# Mutating a nanobody against bacterial peptidyl-tRNA hydrolase

The target, bacterial peptidyl-tRNA hydrolase: MSKLITITRQDLPIGYQIAQCCHSVADFAYYQPELFKYWRENSNYKICLSVKDEQSLIKLHKKLIDKGAQVVAFIEPDLQNQMTAITFYGTPEYQKVTSYLPLAGKQLNHNIL

The starting nanobody, numbered sequentially along its chain: QVQLQESGGGLVQAGGSLRLSCAGSGRLSDFITLAWFRQAPGKEREFVSSIFVEIDLLVYRDSVKGRFTIARDNAANAVYLQMNSLKPEDTAVYYCAARSGDKKYNYWGQGTQVTVSS

Predicted starting complex, target first:
């Protein structure tokens, strides 16, 4: 069944990851209102996943766009306009691209560098 | 070490257009984002527009959306800012900037003056 899929970054603090996912969903609703309404009225299933860093997120964005997905990205002004999360309508076909990603809410375990 | 150089600034009447160019001494396609910032006298430098190189995703400051267009040309190794419907509030020094694998813009041009007269 189709899901609304959001992907954020493990290199952000966990509380920040929550906010970025919320922003990305809000932007999806704003820029893709008909698709958002269809999702909300049919499946209403939501999943939030994560990737390592911004470059990984940009590469995944490109992969999804190349396969025809309508991807909406949140660009965070407070992080020098970095991409911090993306949201797309995850058909079963698009879910195959993301099915092995970990859930959001995991943070890279680093000592102070 | 990449050096950035802006050009195309000048004096223009309100409602007019200018096209800024930014040339790089190294491949601009190697950066994560290429961007334009601006700074008016006595004010902090502010973001104007950027392009995510890999995916051609364009980002604009709200006050310039619909009036300014960022673009890049790989063959010319350049990034441009087309500025239409210019307002006196757009008067500033415009800087080209680039961001690589870190989280901040580390590469900056010297700036080009844009002056919009009423």
């Amino acid at each position: 069944m189709s899901k609304l899929i959001t992907i954020t970054r493990q290199d952000l603090p966990i509380g920040y990851q929550i906010a970025q996912c919320c922003h990305s969903v809000a932007d999806f609703a704003y820029y893709q209102p008909e698709l958002f309404k269809y999702w909300r009225e049919n499946s209403n299933y939501k999943i939030c996943l994560s990737v390592k860093d911004e470059q990984s997120l940009i590469k995944l964005h490109k992969k999804l766009i190349d396969k025809g997905a309508q991807v909406v990205a949140f660009i965070e002004p407070d992080l020098q306009n970095q991409m911090t999360a993306i949201t797309f309508y995850g058909t079963p076909e698009y879910q195959k691209v993301t099915s092995y990603l970990p859930l959001a809410g995991k943070q890279l375990n680093h000592n102070i560098l | 070490q990449v050096q950035l150089q802006e050009s195309g600034g000048g004096l223009v009447q309100a409602g007019g257009s200018l096209r800024l160019s930014c040339a790089g001494s190294g491949r601009l396609s190697d950066f994560i984002t290429l961007a334009w910032f601006r700074q008016a006298p006595g004010k902090e430098r502010e973001f104007v527009s950027s392009i995510f190189v890999e995916i051609d995703l364009l980002v604009y400051r709200d006050s310039v959306k619909g009036r300014f267009t960022i673009a890049r040309d790989n063959a010319a190794n350049a990034v441009y800012l087309q500025m239409n419907s210019l307002k006196p509030e757009d008067t500033a020094v415009y800087y080209c900037a680039a961001r690589s694998g870190d989280k901040k813009y580390n590469y900056w041009g010297q700036g080009t003056q844009v002056t919009v007269s009423s």

All structures and effects on binding here were computed, not measured.

1. The first design made the mutation E54Q in the nanobody's CDR2, where the glutamate lay against target K62. Incorporating it was predicted to leave affinity about the same, so the starting sequence remained the working design. The glutamine rested on target I58 instead. Losing a negative charge beside a lysine cost nothing evident, which suggested that the charge had contributed little.

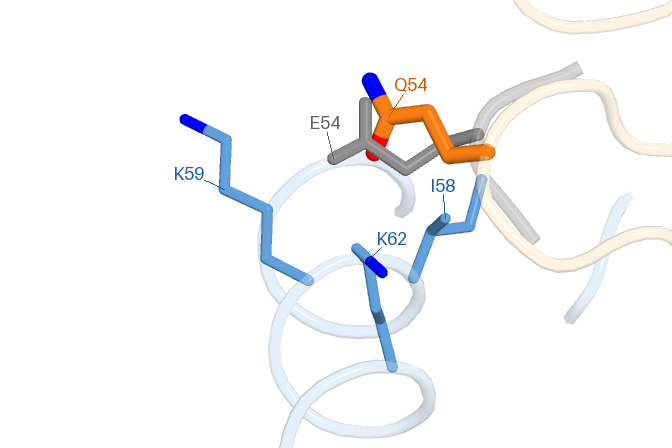
E54Q with target I58, K59 and K62, showing the old side chain in gray, the new one in orange and target residues in blue. Each close-up shows one of several predicted models, with close polar atoms joined by dashes; only those that persist from model to model count as bonds in the text.

2. L57P replaced a CDR2 leucine that sat against target I75. I'd call it a heavy loser for predicted binding, and it was dropped. The complex could no longer be modelled with confidence, so there were no new contacts to read. Proline restricts the backbone and lacks an amide hydrogen, so it may have distorted CDR2 as well as removing a good hydrophobic partner for I75.

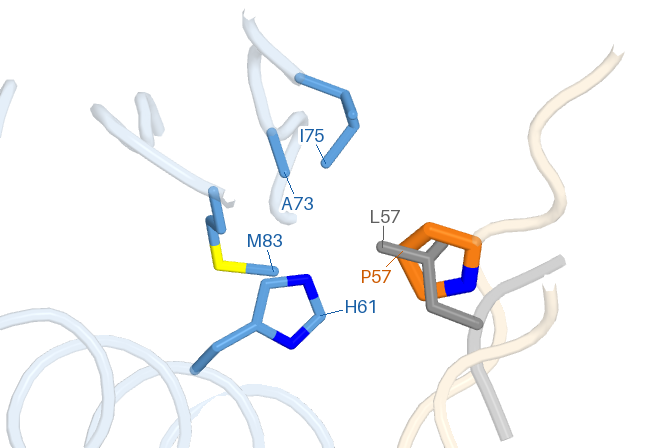
L57P with target H61, A73, I75 and M83.

3. In CDR1, I32L changed an isoleucine that touched target Q55. The prediction flagged a possible affinity gain, and this became the working design. Leucine kept the contact with Q55 and also reached target I58. The two side chains are the same size, but leucine branches farther from the backbone, which probably placed a methyl group within reach of this hydrophobic spot on the target's helix.

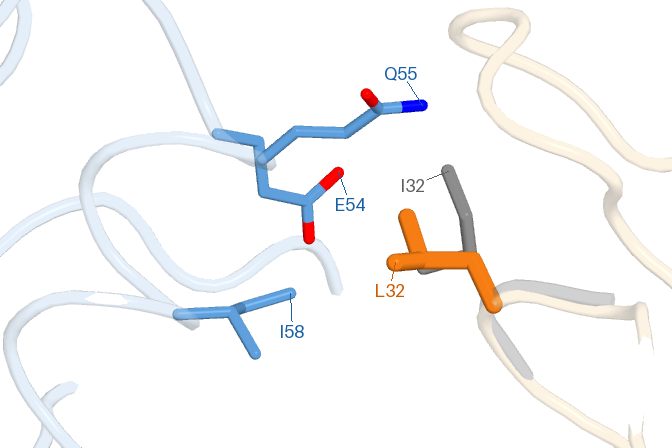
I32L with target E54, Q55 and I58.

4. F52T exchanged the CDR2 phenylalanine that lay among target I58, I75 and M83. In the model it seemed to hurt binding badly, and F52 stayed. No reliable binding arrangement emerged. The ring had bridged hydrophobic residues from a helix and the neighboring strands, and a small, partly polar threonine presumably could not fill that space.

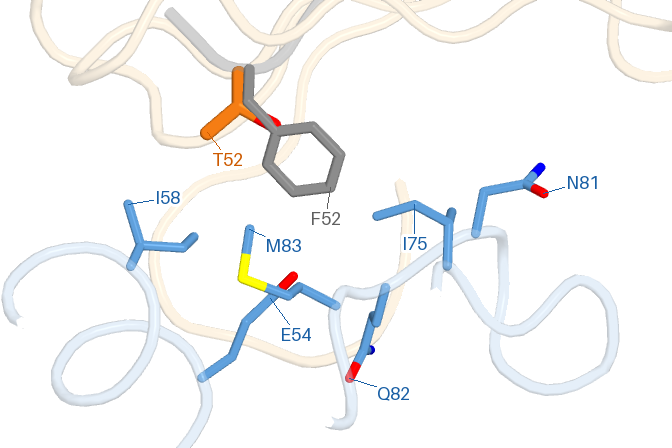
F52T with target E54, I58, I75, N81, Q82 and M83.

5. I55V shortened a CDR2 residue that leaned on target H61 and K62. Introduced into the working design, it produced a predicted gain in binding and was carried forward alongside I32L. Valine held both contacts and added target I65, farther along the same helix. Since a smaller side chain touched more of the target, I suspect that removing one carbon let the loop settle more snugly.

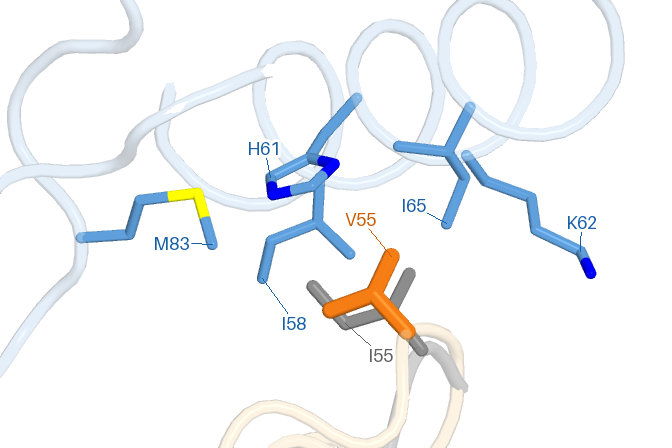
I55V with target I58, H61, K62, I65 and M83.

6. V59I added a carbon to the CDR2 valine that touched target I75. Under this mutation, computed binding was worse, so the valine was retained. Isoleucine still lay against I75 and found no new partner. The contacts did not explain the loss, though there may have been little room for extra bulk.

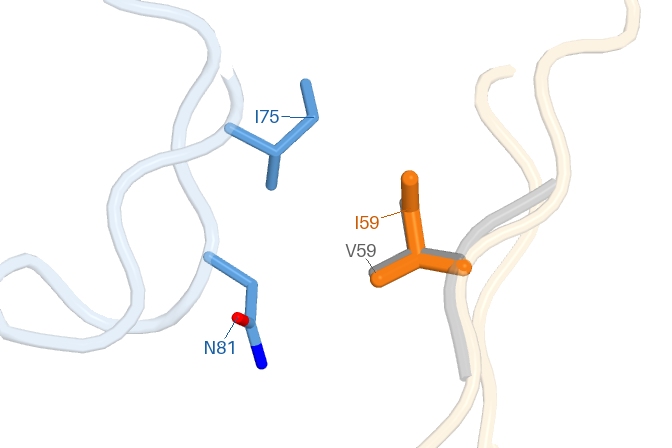
V59I with target I75 and N81.

7. E54I placed a hydrophobic residue at nanobody position 54, where the glutamate now touched both I58 and K62 of the target. Incorporating it was not expected to alter affinity appreciably, and the working design was unchanged. Isoleucine met the same two residues. The charge again looked dispensable, but hydrophobicity alone was apparently not enough to help.

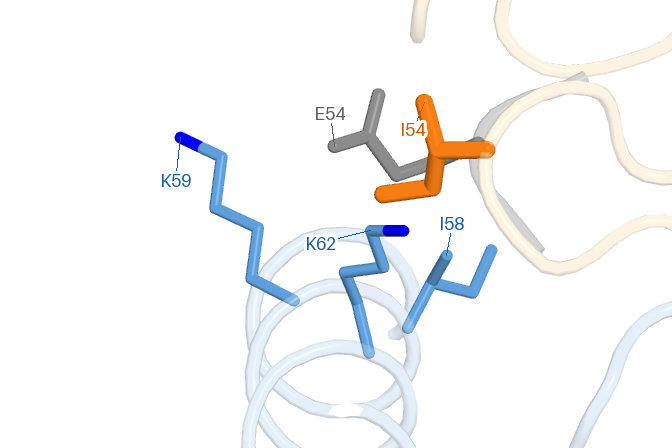
E54I with target I58, K59 and K62.

8. F52Y added a hydroxyl to the CDR2 ring, which at this stage contacted target I58, I75, Q82 and M83. I'd count it a major loser for modelled binding, and it was discarded. Tyrosine kept I58, I75 and M83, lost Q82, and formed hydrogen bonds to target E54 and the backbone of target N81 and M83. That sounds attractive, but a buried hydroxyl has to give up its water and find room. Those costs may have outweighed the new bonds in a site that, judging also from threonine, preferred a large and wholly nonpolar group.

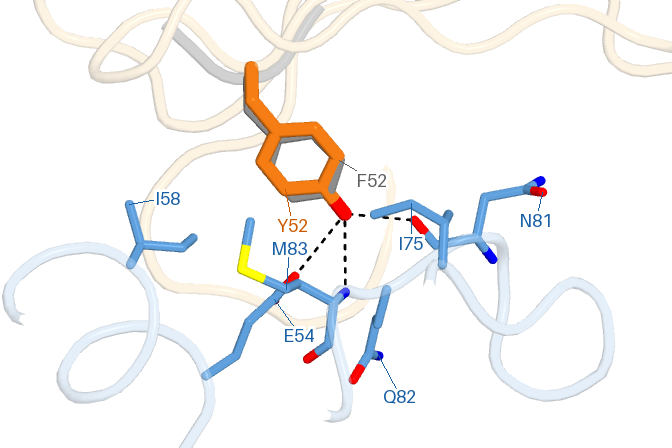
F52Y with target E54, I58, I75, N81, Q82 and M83.

9. V59Y put an aromatic ring in place of the CDR2 valine beside target I75. The computed result pointed to a possible large loss of affinity, and the mutation was left behind. The model could not place the nanobody convincingly. With isoleucine worse and tyrosine much worse, the simplest reading was a tight space in which the penalty grew with side chain size.

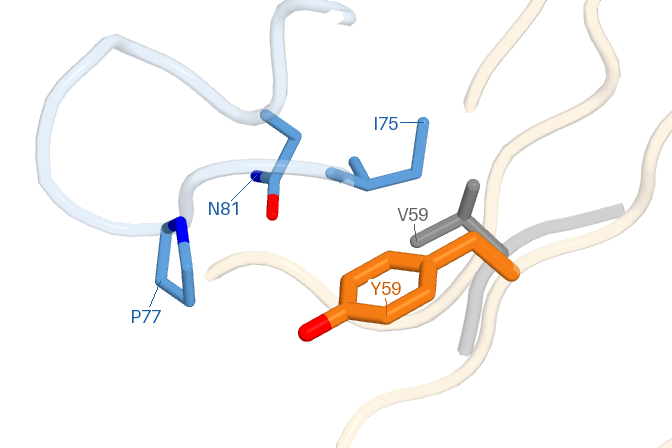
V59Y with target I75, P77 and N81.

10. L32F enlarged the CDR1 leucine that lay against target Q55 and I58. It seemed to hurt predicted binding, so L32 stayed. Phenylalanine touched Q55 but no longer met I58. A broad, rigid ring probably fitted this part of the helix less well than leucine's compact fork.

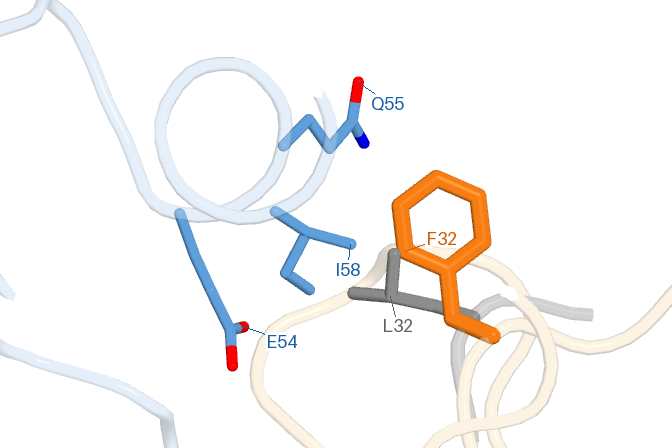
L32F with target E54, Q55 and I58.

11. E54L swapped the nanobody glutamate resting on target I58 and K62 for leucine. It produced a gain in computed binding and joined I32L and I55V in the working design. Leucine kept both neighbors and added target K59. Lysines have long hydrocarbon stems beneath their charged tips, so two of them and an isoleucine can offer a fairly greasy surface. As glutamine and isoleucine had made no real difference, the gain probably depended on leucine's shape together with its hydrophobicity.

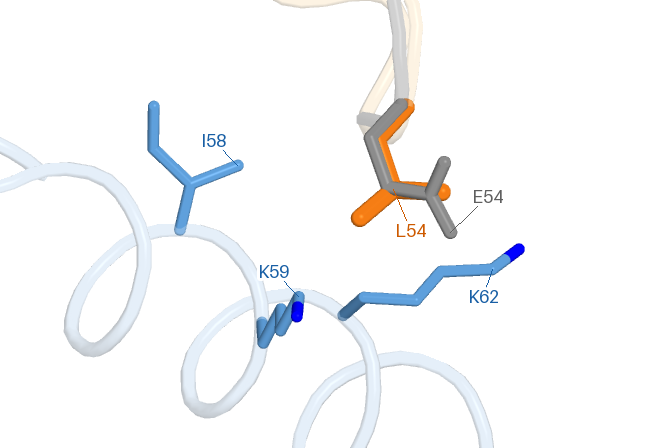
E54L with target I58, K59 and K62.

12. L57H brought a polar ring to the CDR2 position where leucine contacted target I75. Under this mutation, predicted binding was far worse, and the leucine was kept. Histidine still touched I75, but over in CDR3, K103 lost its salt bridge to target D11 and moved away from the like charge of target R9. Histidine was likely a poor partner for a hydrophobic side chain, and the distant changes hinted at a shift across the interface. Like proline, it could not stand in for leucine.

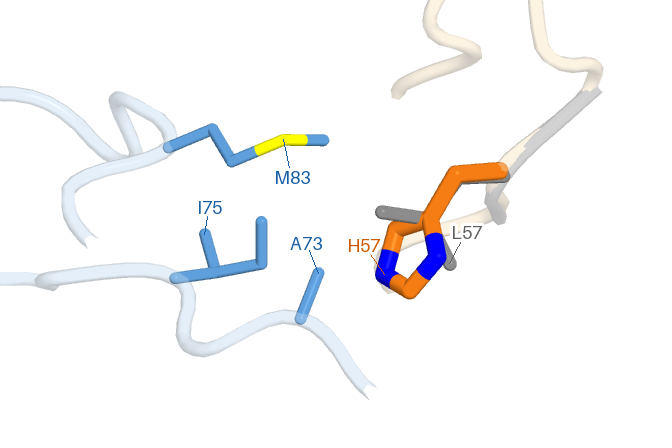
L57H with target A73, I75 and M83.

13. L32F was tried in the working design that now carried L54, where the CDR1 leucine touched only target I58. Incorporating it was again predicted to reduce affinity, and it was not adopted. This time the ring contacted both Q55 and I58, while nanobody K103 lost a backbone hydrogen bond with target Q82. A missing I58 contact therefore could not account for both results. An awkward fit for the larger ring seemed the better shared explanation.

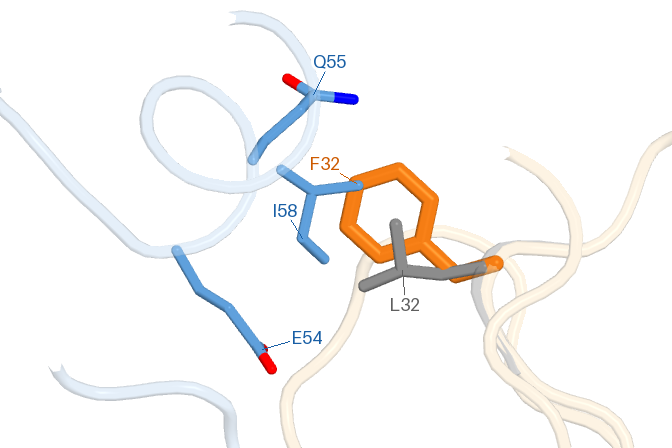
L32F in the L54 background, with target E54, Q55 and I58.

14. K104E reversed the charge of a CDR3 lysine that only grazed target Q80. I'd call it neutral for predicted binding, and the working design kept its lysine. Glutamate made similarly faint contact with Q80. The position probably sat too far out on the rim for either charge to matter.

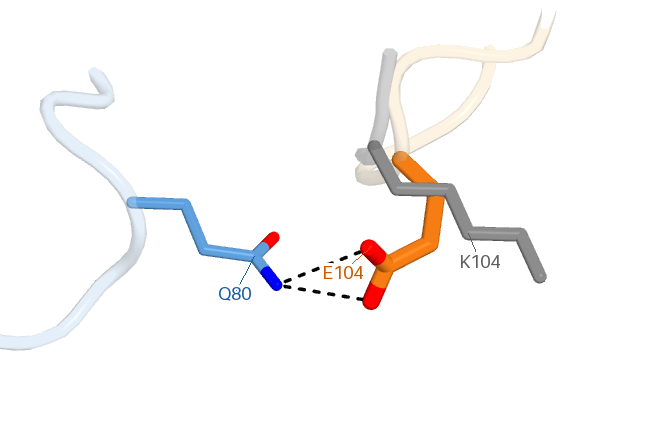
K104E with target Q80.

15. R99N replaced the CDR3 arginine that formed a salt bridge with the target's E54. The prediction flagged a possible steep loss of affinity, so R99 remained. Asparagine hardly reached that glutamate, and nanobody L54 also lost contact with target K62. Being short and neutral, asparagine could not reproduce the charge pairing, which may have helped hold the nanobody in position along the helix.

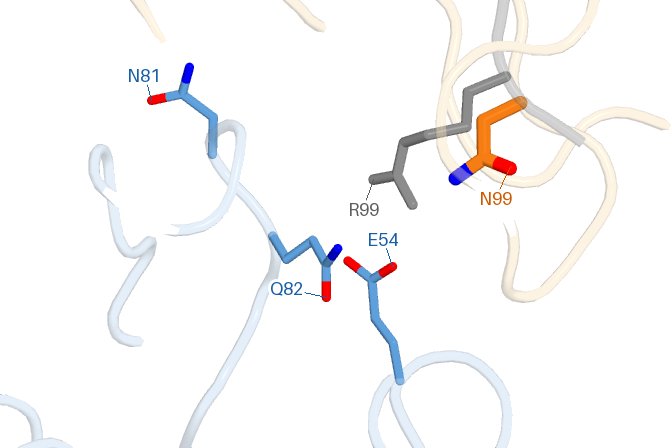
R99N with target E54, N81 and Q82.

16. L54G removed the CDR2 side chain that lay across target I58, K59 and K62. In the model it seemed to hurt binding severely, and it was set aside. No trustworthy complex was obtained. Glutamate, glutamine and isoleucine had all been tolerated here, so the position apparently needed a side chain of some substance. Glycine offers none and may also have made the loop too flexible.

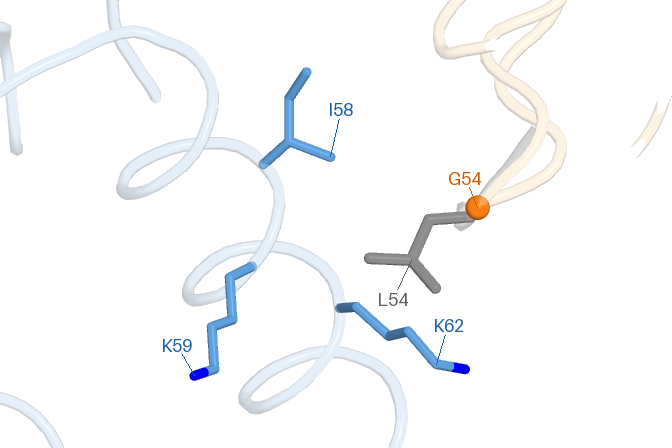
L54G with target I58, K59 and K62.

The best design overall was the one from step 11, combining I32L, I55V and E54L. It was predicted to bind far better than the starting nanobody, though its interface was modelled with only moderate confidence.

Its sequence: QVQLQESGGGLVQAGGSLRLSCAGSGRLSDFLTLAWFRQAPGKEREFVSSIFVLVDLLVYRDSVKGRFTIARDNAANAVYLQMNSLKPEDTAVYYCAARSGDKKYNYWGQGTQVTVSS

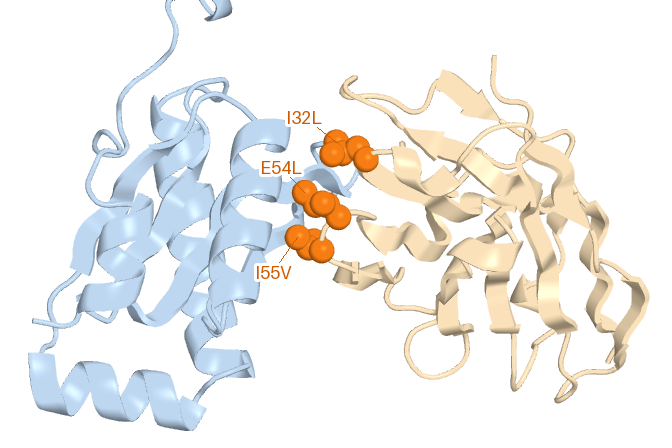
The final complex, with the target in pale blue, the nanobody in pale orange and side chains that differ from the start as orange spheres.

For this target, the predictions favored a closely fitted hydrophobic surface, supplied mostly by CDR2. At its center, nanobody position 52 wanted phenylalanine against target I58, I75 and M83, with leucine at 57 and a small valine at 59 both resting on I75. Along the target's helix, the preferred residues were leucine at 32 against I58, leucine at 54 across I58, K59 and K62, and valine at 55 against H61, K62 and I65.

In CDR3, the predictions favored keeping the long, positive R99 paired with target E54, while position 104 accepted either charge. Nanobody K103, beside target R9, D11 and Q82, and framework F47, against target N81, also formed part of the interface but were never mutated. The changes to avoid were polar replacements at 52 or 57, proline at 57, glycine at 54, added bulk at 32 or 59, and a short neutral residue at 99.